Biochemist: The target is a DUF2188 domain-containing protein from Alphaproteobacteria, possibly just one domain of it.

Target sequence: MTRAPAIQYFVETQNGEWTVRRDGKRYGPYRDRSVALRQAVDAAHTSGRNDRPAQVLVQGEDGTFMAEWTYGDHSYPPPD

Starting design, an 82-residue minibinder: DEDAFEEVVDELIDLYLEFSNADPEGRIELFRRFIEIIKKQEERIENDEEGEELAERLREAFDEIRNIFRSALEEEDEDLEQ

The two are predicted to dock like this:
Amino acid sequence: MTRAPAIQYFVETQNGEWTVRRDGKRYGPYRDRSVALRQAVDAAHTSGRNDRPAQVLVQGEDGTFMAEWTYGDHSYPPPD
Amino acid sequence: DEDAFEEVVDELIDLYLEFSNADPEGRIELFRRFIEIIKKQEERIENDEEGEELAERLREAFDEIRNIFRSALEEEDEDLEQ
């Protein structure tokens, strides 16, 4: 069973500020969602290029996370 | 030895994620550390004949990341004109 990605990058929002979290390390705050998302996607792509498949999950207004980018399933760089 | 490459990639990713949030002085220091890591790994990779295929993949990835850092530094040069 190798469908689960090895690395998950969480793009989180708190009080209008955006952060990226990977396995307990936090980075940010970033200026807005699109900056945080692009940082996470760049990192996830680098992880995947080095044999550690990765995905980016983004927190919505209701606090739930949705996968917005997954290595192997989406283009890089991501389209605007 | 291959585990060491994974640790280097993780460190480069950490530096990249910190770069956008750092102040201008911090960005220069992060970029300096990034360059030092790359040069050390390129020297190691060229001396390791068993890792030649891995070396080419890492060199391509390092070049891509280096270009991203270079573009970010050009934006900071505009700030330094003040």
């Amino acid at each position: 069973m190798t469908r689960a990605p090895a690395i998950q990058y969480f793009v989180e929002t708190q009080n209008g500020e955006w952060t990226v979290r990977r396995d307990g390390k936090r980075y940010g705050p970033y200026r807005d969602r699109s900056v945080a998302l692009r940082q996470a996607v760049d990192a996830a792509h680098t992880s995947g290029r080095n044999d550690r498949p990765a995905q980016v999950l983004v927190q919505g207004e209701d606090g739930t996370f949705m996968a917005e980018w997954t290595y192997g399933d989406h283009s890089y760089p991501p389209p605007d | 030895d291959e585990d060491a490459f994974e640790e280097v990639v993780d460190e480069l990713i950490d530096l990249y994620l910190e770069f956008s949030n750092a102040d201008p002085e911090g960005r220069i220091e992060l970029f300096r550390r990034f360059i030092e890591i790359i040069k050390k790994q390129e020297e190691r990779i060229e001396n390791d004949e068993e890792g030649e295929e891995l070396a080419e993949r890492l060199r391509e990835a390092f070049d891509e990341i280096r270009n991203i850092f270079r573009s970010a530094l050009e934006e900071e040069d505009e700030d330094l004109e003040q």

Where is the site?

Structural biologist: It spans the target's helical residues from Val35 to Arg49, strands bearing Arg22 and Tyr27, and loops including Tyr30 and Asn50. The binder's first and third helices face it. All structures and binding effects here are computed, not measured.

Biochemist: What do I13V, L17F, E18A and I68T do together?

Structural biologist: Binder Ile13 rests against target Ala43 and Thr46, Leu17 against Tyr27, Gln39 and Ala43, and Glu18 against Tyr27; Ile68 grazes Asp42. Predicted binding is weaker, and no reliable pose emerges. Reshaping two nonpolar contacts may spoil the fit, so the starting sequence remains the working design.

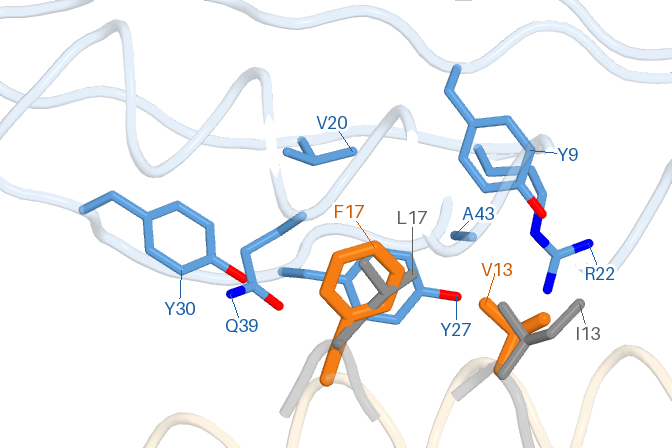
L17F and I13V near target Tyr27 and Ala43, with old side chains gray, new ones orange and target residues blue. In every panel, a dashed line is a polar contact in that particular model; a bond that most other predictions lack is treated as absent in the text.

Biochemist: And V9R, N21A, A61L and S71R?

Structural biologist: Binder Val9 touches target Asn50, Asn21 hydrogen-bonds to Gly28's backbone, and Ala61 and Ser71 lack steady partners. Computed binding goes up sharply, making this the working design. Arg9 hydrogen-bonds to Asn50's backbone, Leu61 also meets Asn50, and Ala21 fits against Gly28 and Tyr30. Better loop coverage may outweigh placing Arg9 and Arg71 near target arginines, though no change is isolated.

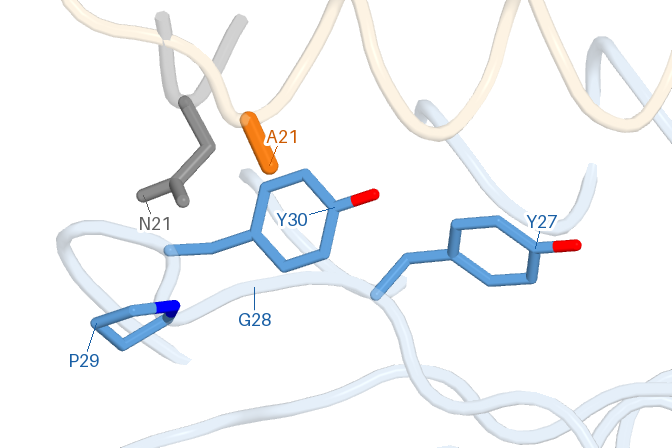
N21A beside target Gly28, Pro29 and Tyr30.

Biochemist: What about R9E, L17E, A21S and E64Q?

Structural biologist: Binder Arg9, Leu17 and Ala21 hold the contacts just described, while Glu64 bridges to target Arg49 and hydrogen-bonds to Asn50. Predicted binding is far weaker, without a dependable pose. Burying a charge at 17 and neutralizing 64 are both plausible costs.

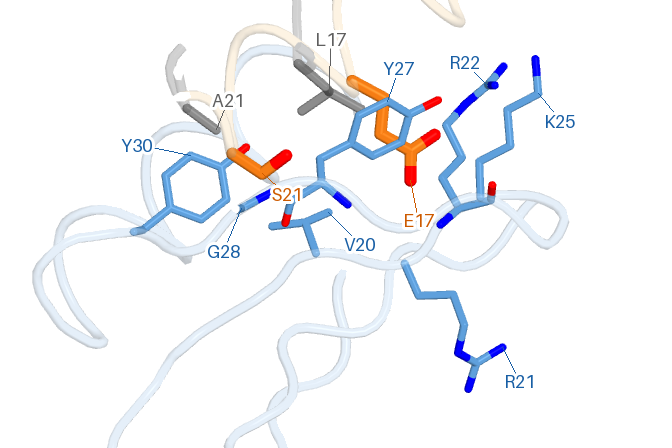
L17E and A21S laid onto the earlier pose, near target Tyr27, Gly28 and Tyr30.

Biochemist: How do I68H and D79R fare?

Structural biologist: Binder Ile68 contacts target Asp42, and Asp79 pairs with Arg31. Computed binding hardly moves, so neither is kept. His68 hydrogen-bonds to Thr46 and Asp42's backbone, perhaps offsetting lost packing nearby and repulsion between Arg79 and target Arg31.

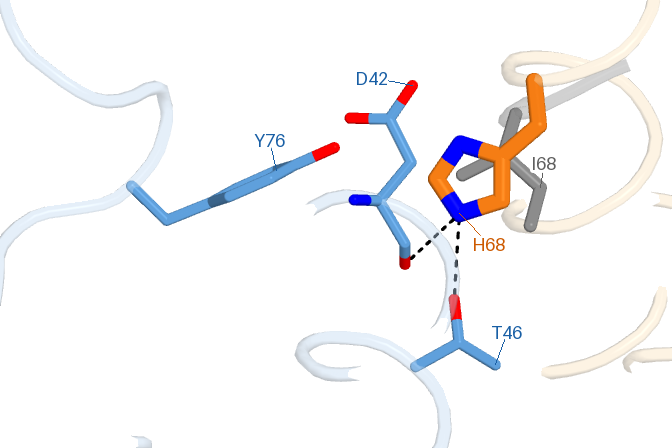
I68H with target Asp42, Thr46 and Tyr76.

Biochemist: Suppose we take R9E, D14E, Y16S and E18F.

Structural biologist: Binder Arg9 sits near target Arg52, Asp14 pairs with Arg22 and Lys25, Tyr16 hydrogen-bonds to Gln39 and Asp42, and Glu18 touches Tyr27. Predicted binding is about the same, and the working design stands. Glu9 bridges to Arg52, Glu14 retains Lys25, and Phe18 retains Tyr27, while Ser16 only brushes Gln39. Gains and losses may cancel.

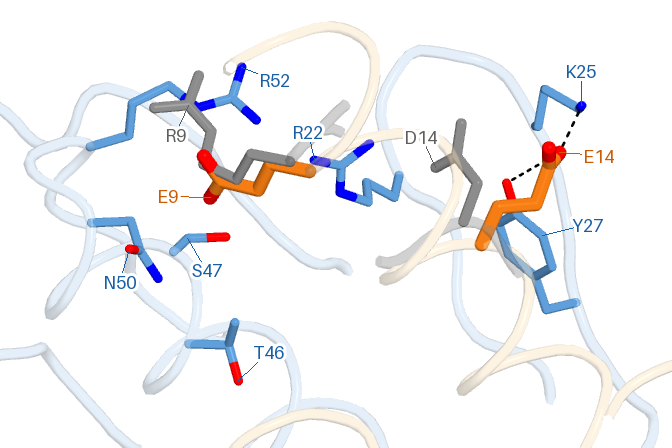
R9E and D14E among target Arg22, Lys25, Asn50 and Arg52.

Biochemist: What happens with E2R and Y16F?

Structural biologist: Binder Glu2 has no lasting contact; Tyr16 lies against target Gln39, Asp42 and Ala43. The pair is predicted to improve binding and joins the working design. Phe16 keeps that packing without the hydrogen bonds, suggesting that the hydroxyl, which is costly to strip of water, contributes little. Arg2 has no steady partner either, but an indirect effect remains possible.

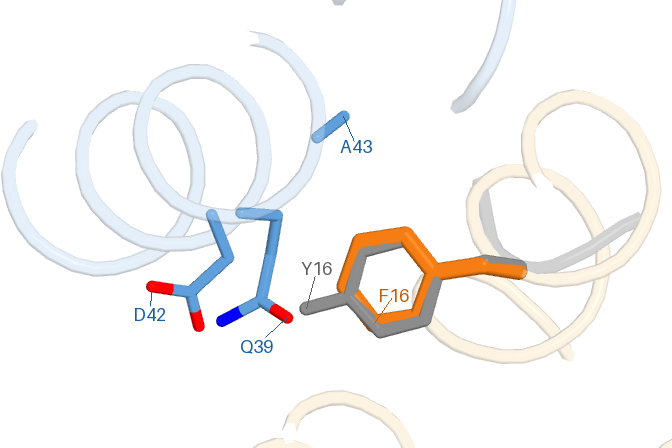
Y16F against target Gln39, Asp42 and Ala43.

Biochemist: And the alanine changes E18A and E78A?

Structural biologist: Binder Glu18 leans on target Tyr27, and Glu78 has no regular partner. Computed binding is essentially unchanged, and neither carries forward. Ala18 still reaches Tyr27, so that contact apparently needs no carboxylate.

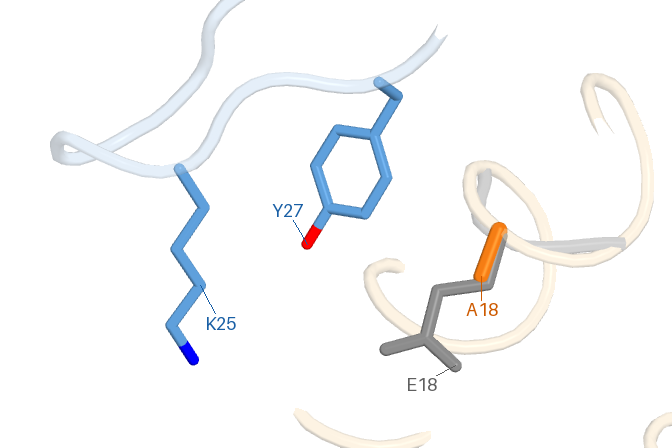
E18A near target Lys25 and Tyr27.

Biochemist: What of D14W, R57S, R71T and E75W?

Structural biologist: Each replaces a salt-bridging binder residue: Asp14 pairs with target Arg22, Arg57 with Asp51, Arg71 with Asp42, and Glu75 with Arg38. Computed binding goes down steeply, leaving no trustworthy pose. Lost charge pairing is a likely reason, though the bulky tryptophans could contribute.

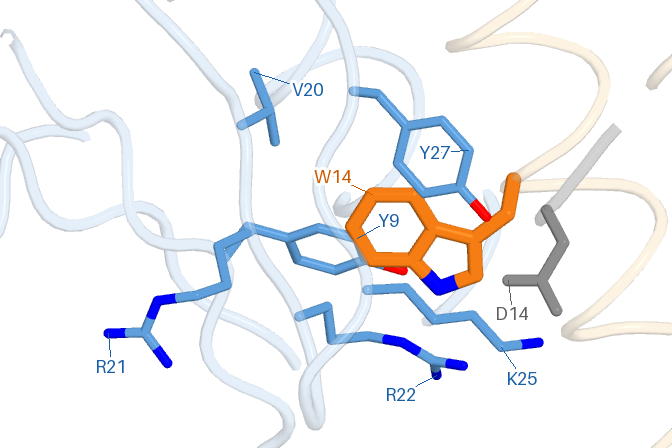
D14W beside target Arg22, Lys25 and Tyr27.

Biochemist: How about I13V, L17M, E18Q and D79E?

Structural biologist: Binder Ile13 contacts target Arg22, Thr46 and Ser47, Leu17 and Glu18 share Tyr27, and Asp79 skims Arg31. The set is predicted to impair binding severely. Met17 reaches Val20 and Glu79 pairs with Arg31, but Val13 loses Arg22 and Ser47, and binder Phe5 and Arg9 leave Asn50. Altered packing may shift the first helix.

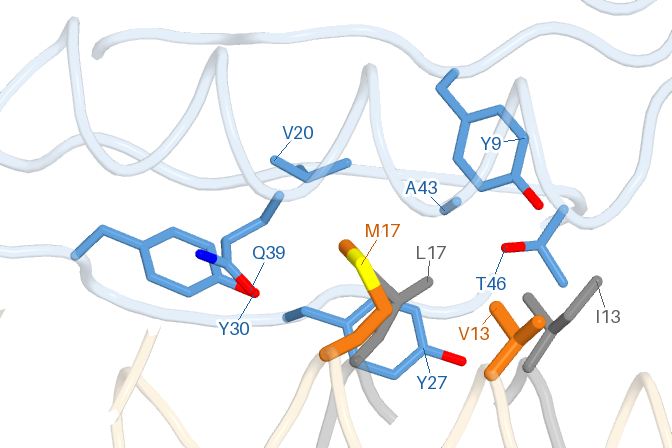
L17M and I13V among target Val20, Tyr27, Ala43 and Thr46.

Biochemist: What follows from D14S, F16W, L61K and E64L?

Structural biologist: Binder Asp14 holds target Arg22, Phe16 covers Gln39, Asp42 and Ala43, Leu61 meets Asn50, and Glu64 holds Arg49. Predicted binding is much weaker. Ser14 and Leu64 give up their salt bridges, and Trp16 keeps only Ala43. Lys61 pairs with Asp51, but binder Arg57 loses that partner, so there is probably little compensation.

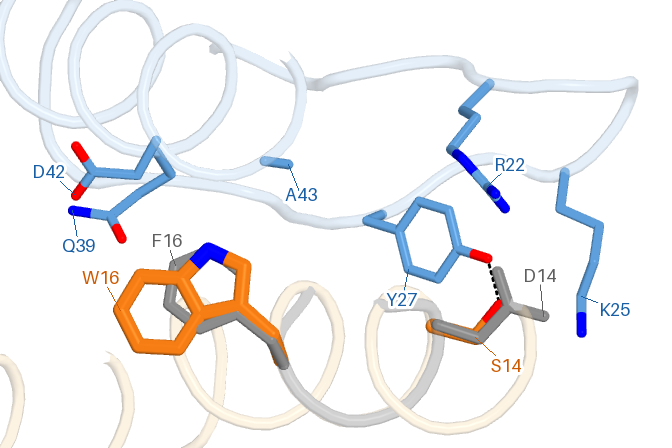
F16W and D14S near target Arg22, Tyr27 and Ala43.

Biochemist: And R9Q, D14Y, L61Y and E76Y?

Structural biologist: Binder Arg9 and Leu61 contact target Asn50, Asp14 pairs with Arg22, and Glu76 lightly touches Tyr30. Computed binding goes down. Gln9 still hydrogen-bonds to Asn50, but Tyr61 moves to Thr46, and Tyr14, despite hydrogen-bonding to Asp23, cannot balance Arg22's charge. Either loss could matter.

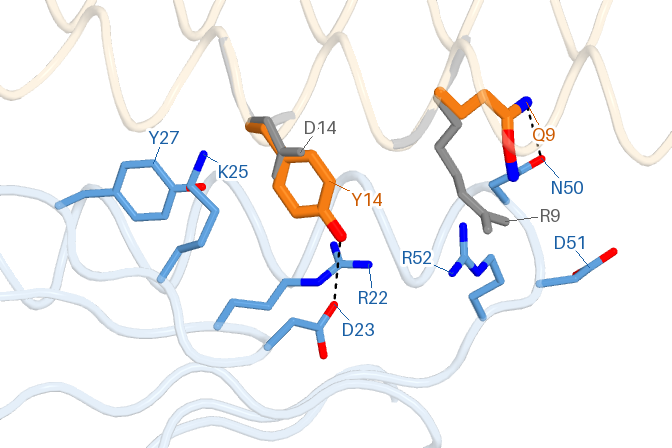
D14Y and R9Q with target Arg22, Asp23 and Asn50.

Biochemist: Where do E18A, R57K, E64L and I68H lead?

Structural biologist: Binder Glu18 touches target Tyr27, Arg57 pairs with Asp51, Glu64 engages Arg49 and Asn50, and Ile68 meets Asp42. They are predicted to impair binding. Ala18, Lys57 and His68 keep their partners, whereas Leu64 merely rests on Arg49. Since E18A and I68H appear in earlier neutral designs, suspicion falls on 64.

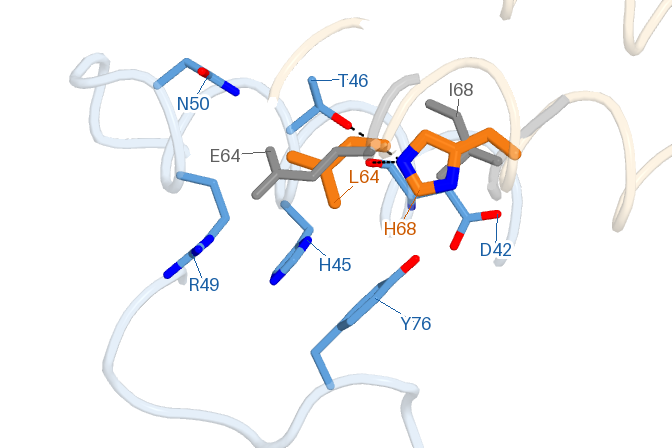
E64L and I68H near target Asp42, Thr46, Arg49 and Asn50.

Biochemist: What about E64L with D79R?

Structural biologist: Binder Glu64 bridges to target Arg49, while Asp79 hardly reaches Arg31. Predicted binding is weaker. Leu64 turns to His45 and Thr46, Arg79 faces Arg31's like charge, and binder Phe5 and Arg9 lose Asn50. D79R is tolerated alongside I68H, so losing Glu64 seems the likelier cause.

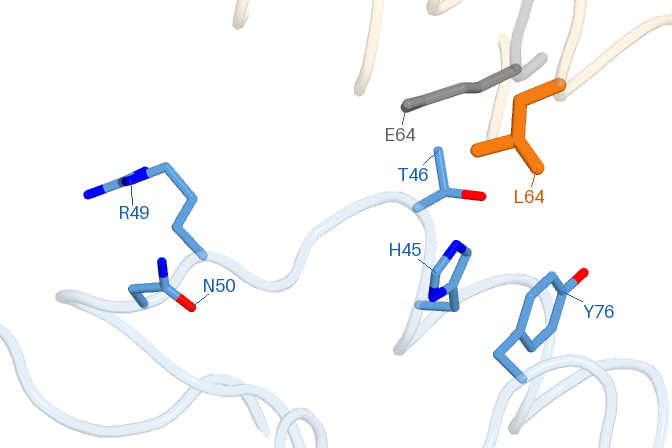
E64L among target His45, Thr46 and Arg49.

Biochemist: And E64K with R71M?

Structural biologist: Binder Glu64 and Arg71 pair with target Arg49 and Asp42, respectively. Computed binding goes down a long way. Lys64 hydrogen-bonds to His45 and Thr46 instead, and Met71 finds no stable contact. Losing both bridges and bringing positive charge toward Arg49 probably hurts.

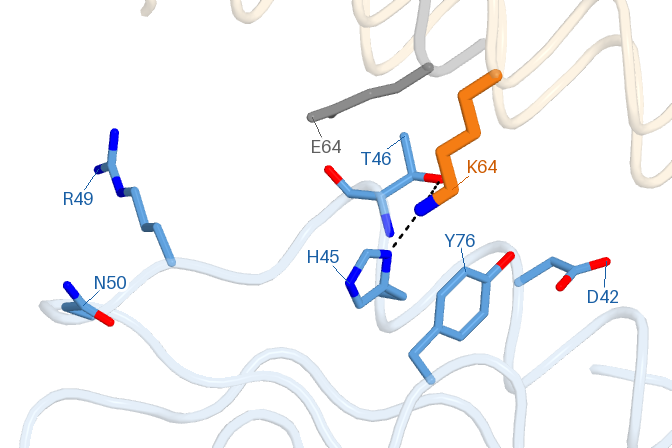
E64K near target His45, Thr46, Arg49 and Tyr76.

Biochemist: What do F5L and I68L do?

Structural biologist: Binder Phe5 lies on target Asn50, and Ile68 on Asp42. Predicted binding stays level, and neither is adopted. Leu68 preserves its contact, while Leu5 only grazes Asp51, suggesting that the ring at 5 is dispensable.

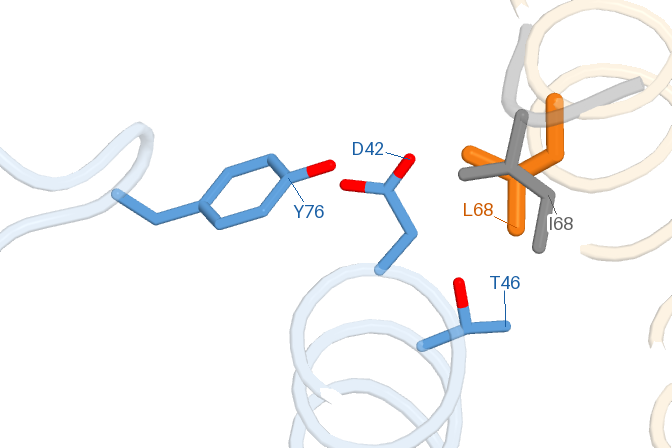
I68L beside target Asp42 and Thr46.

Biochemist: How do F5W, R9Y, R57K and E64N compare?

Structural biologist: Binder Phe5, Arg9 and Glu64 converge on target Asn50, with Glu64 also holding Arg49 and Arg57 holding Asp51. The design is predicted to impair binding greatly. Trp5 stays on Asn50, but the new tyrosine moves to target Tyr9, Ser47 and Arg52, and neither Lys57 nor Asn64 forms a salt bridge. The hold on this loop seems to unravel.

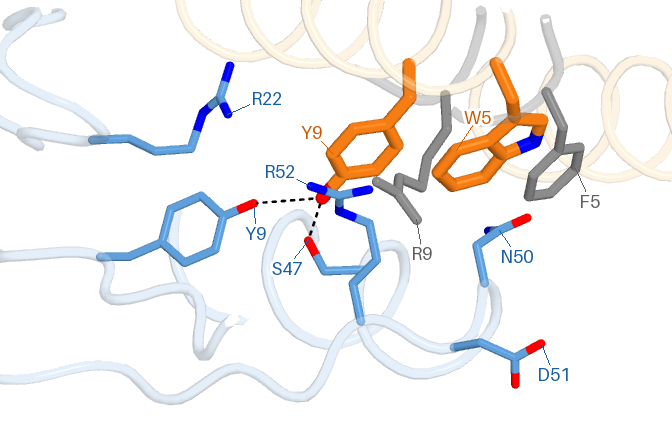
R9Y and F5W around target Ser47, Asn50 and Arg52.

Biochemist: Which design is best overall?

Structural biologist: The one carrying E2R, V9R, Y16F, N21A, A61L and S71R. Its predicted binding is far stronger than the starting design's, with a confidently modelled interface.

Its sequence: DRDAFEEVRDELIDLFLEFSAADPEGRIELFRRFIEIIKKQEERIENDEEGEELAERLRELFDEIRNIFRRALEEEDEDLEQ

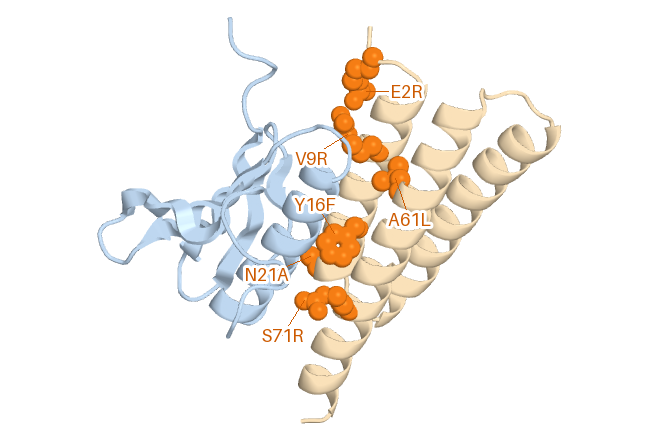
The final complex, with the target pale blue, the binder pale orange and side chains differing from the start as orange spheres.

Biochemist: So what does this target want?

Structural biologist: The predictions favor a nonpolar core of binder Ile13, Phe16 and Leu17 against target Thr46, Ala43 and Tyr27, with small Ala21 beside Gly28. Around it they favor acids at binder 10 and 14 for Arg22, Glu64 for Arg49, and arginines at 57 and 71 for Asp51 and Asp42. Binder Arg9 and Leu61 cover Asn50, while positions 5, 18 and 68 look more forgiving.

They disfavor removing the acid at 14 or 64, or altering Ile13 and Leu17: every design doing so has weaker predicted binding. Those changes always come with others, so each residue's share remains an inference.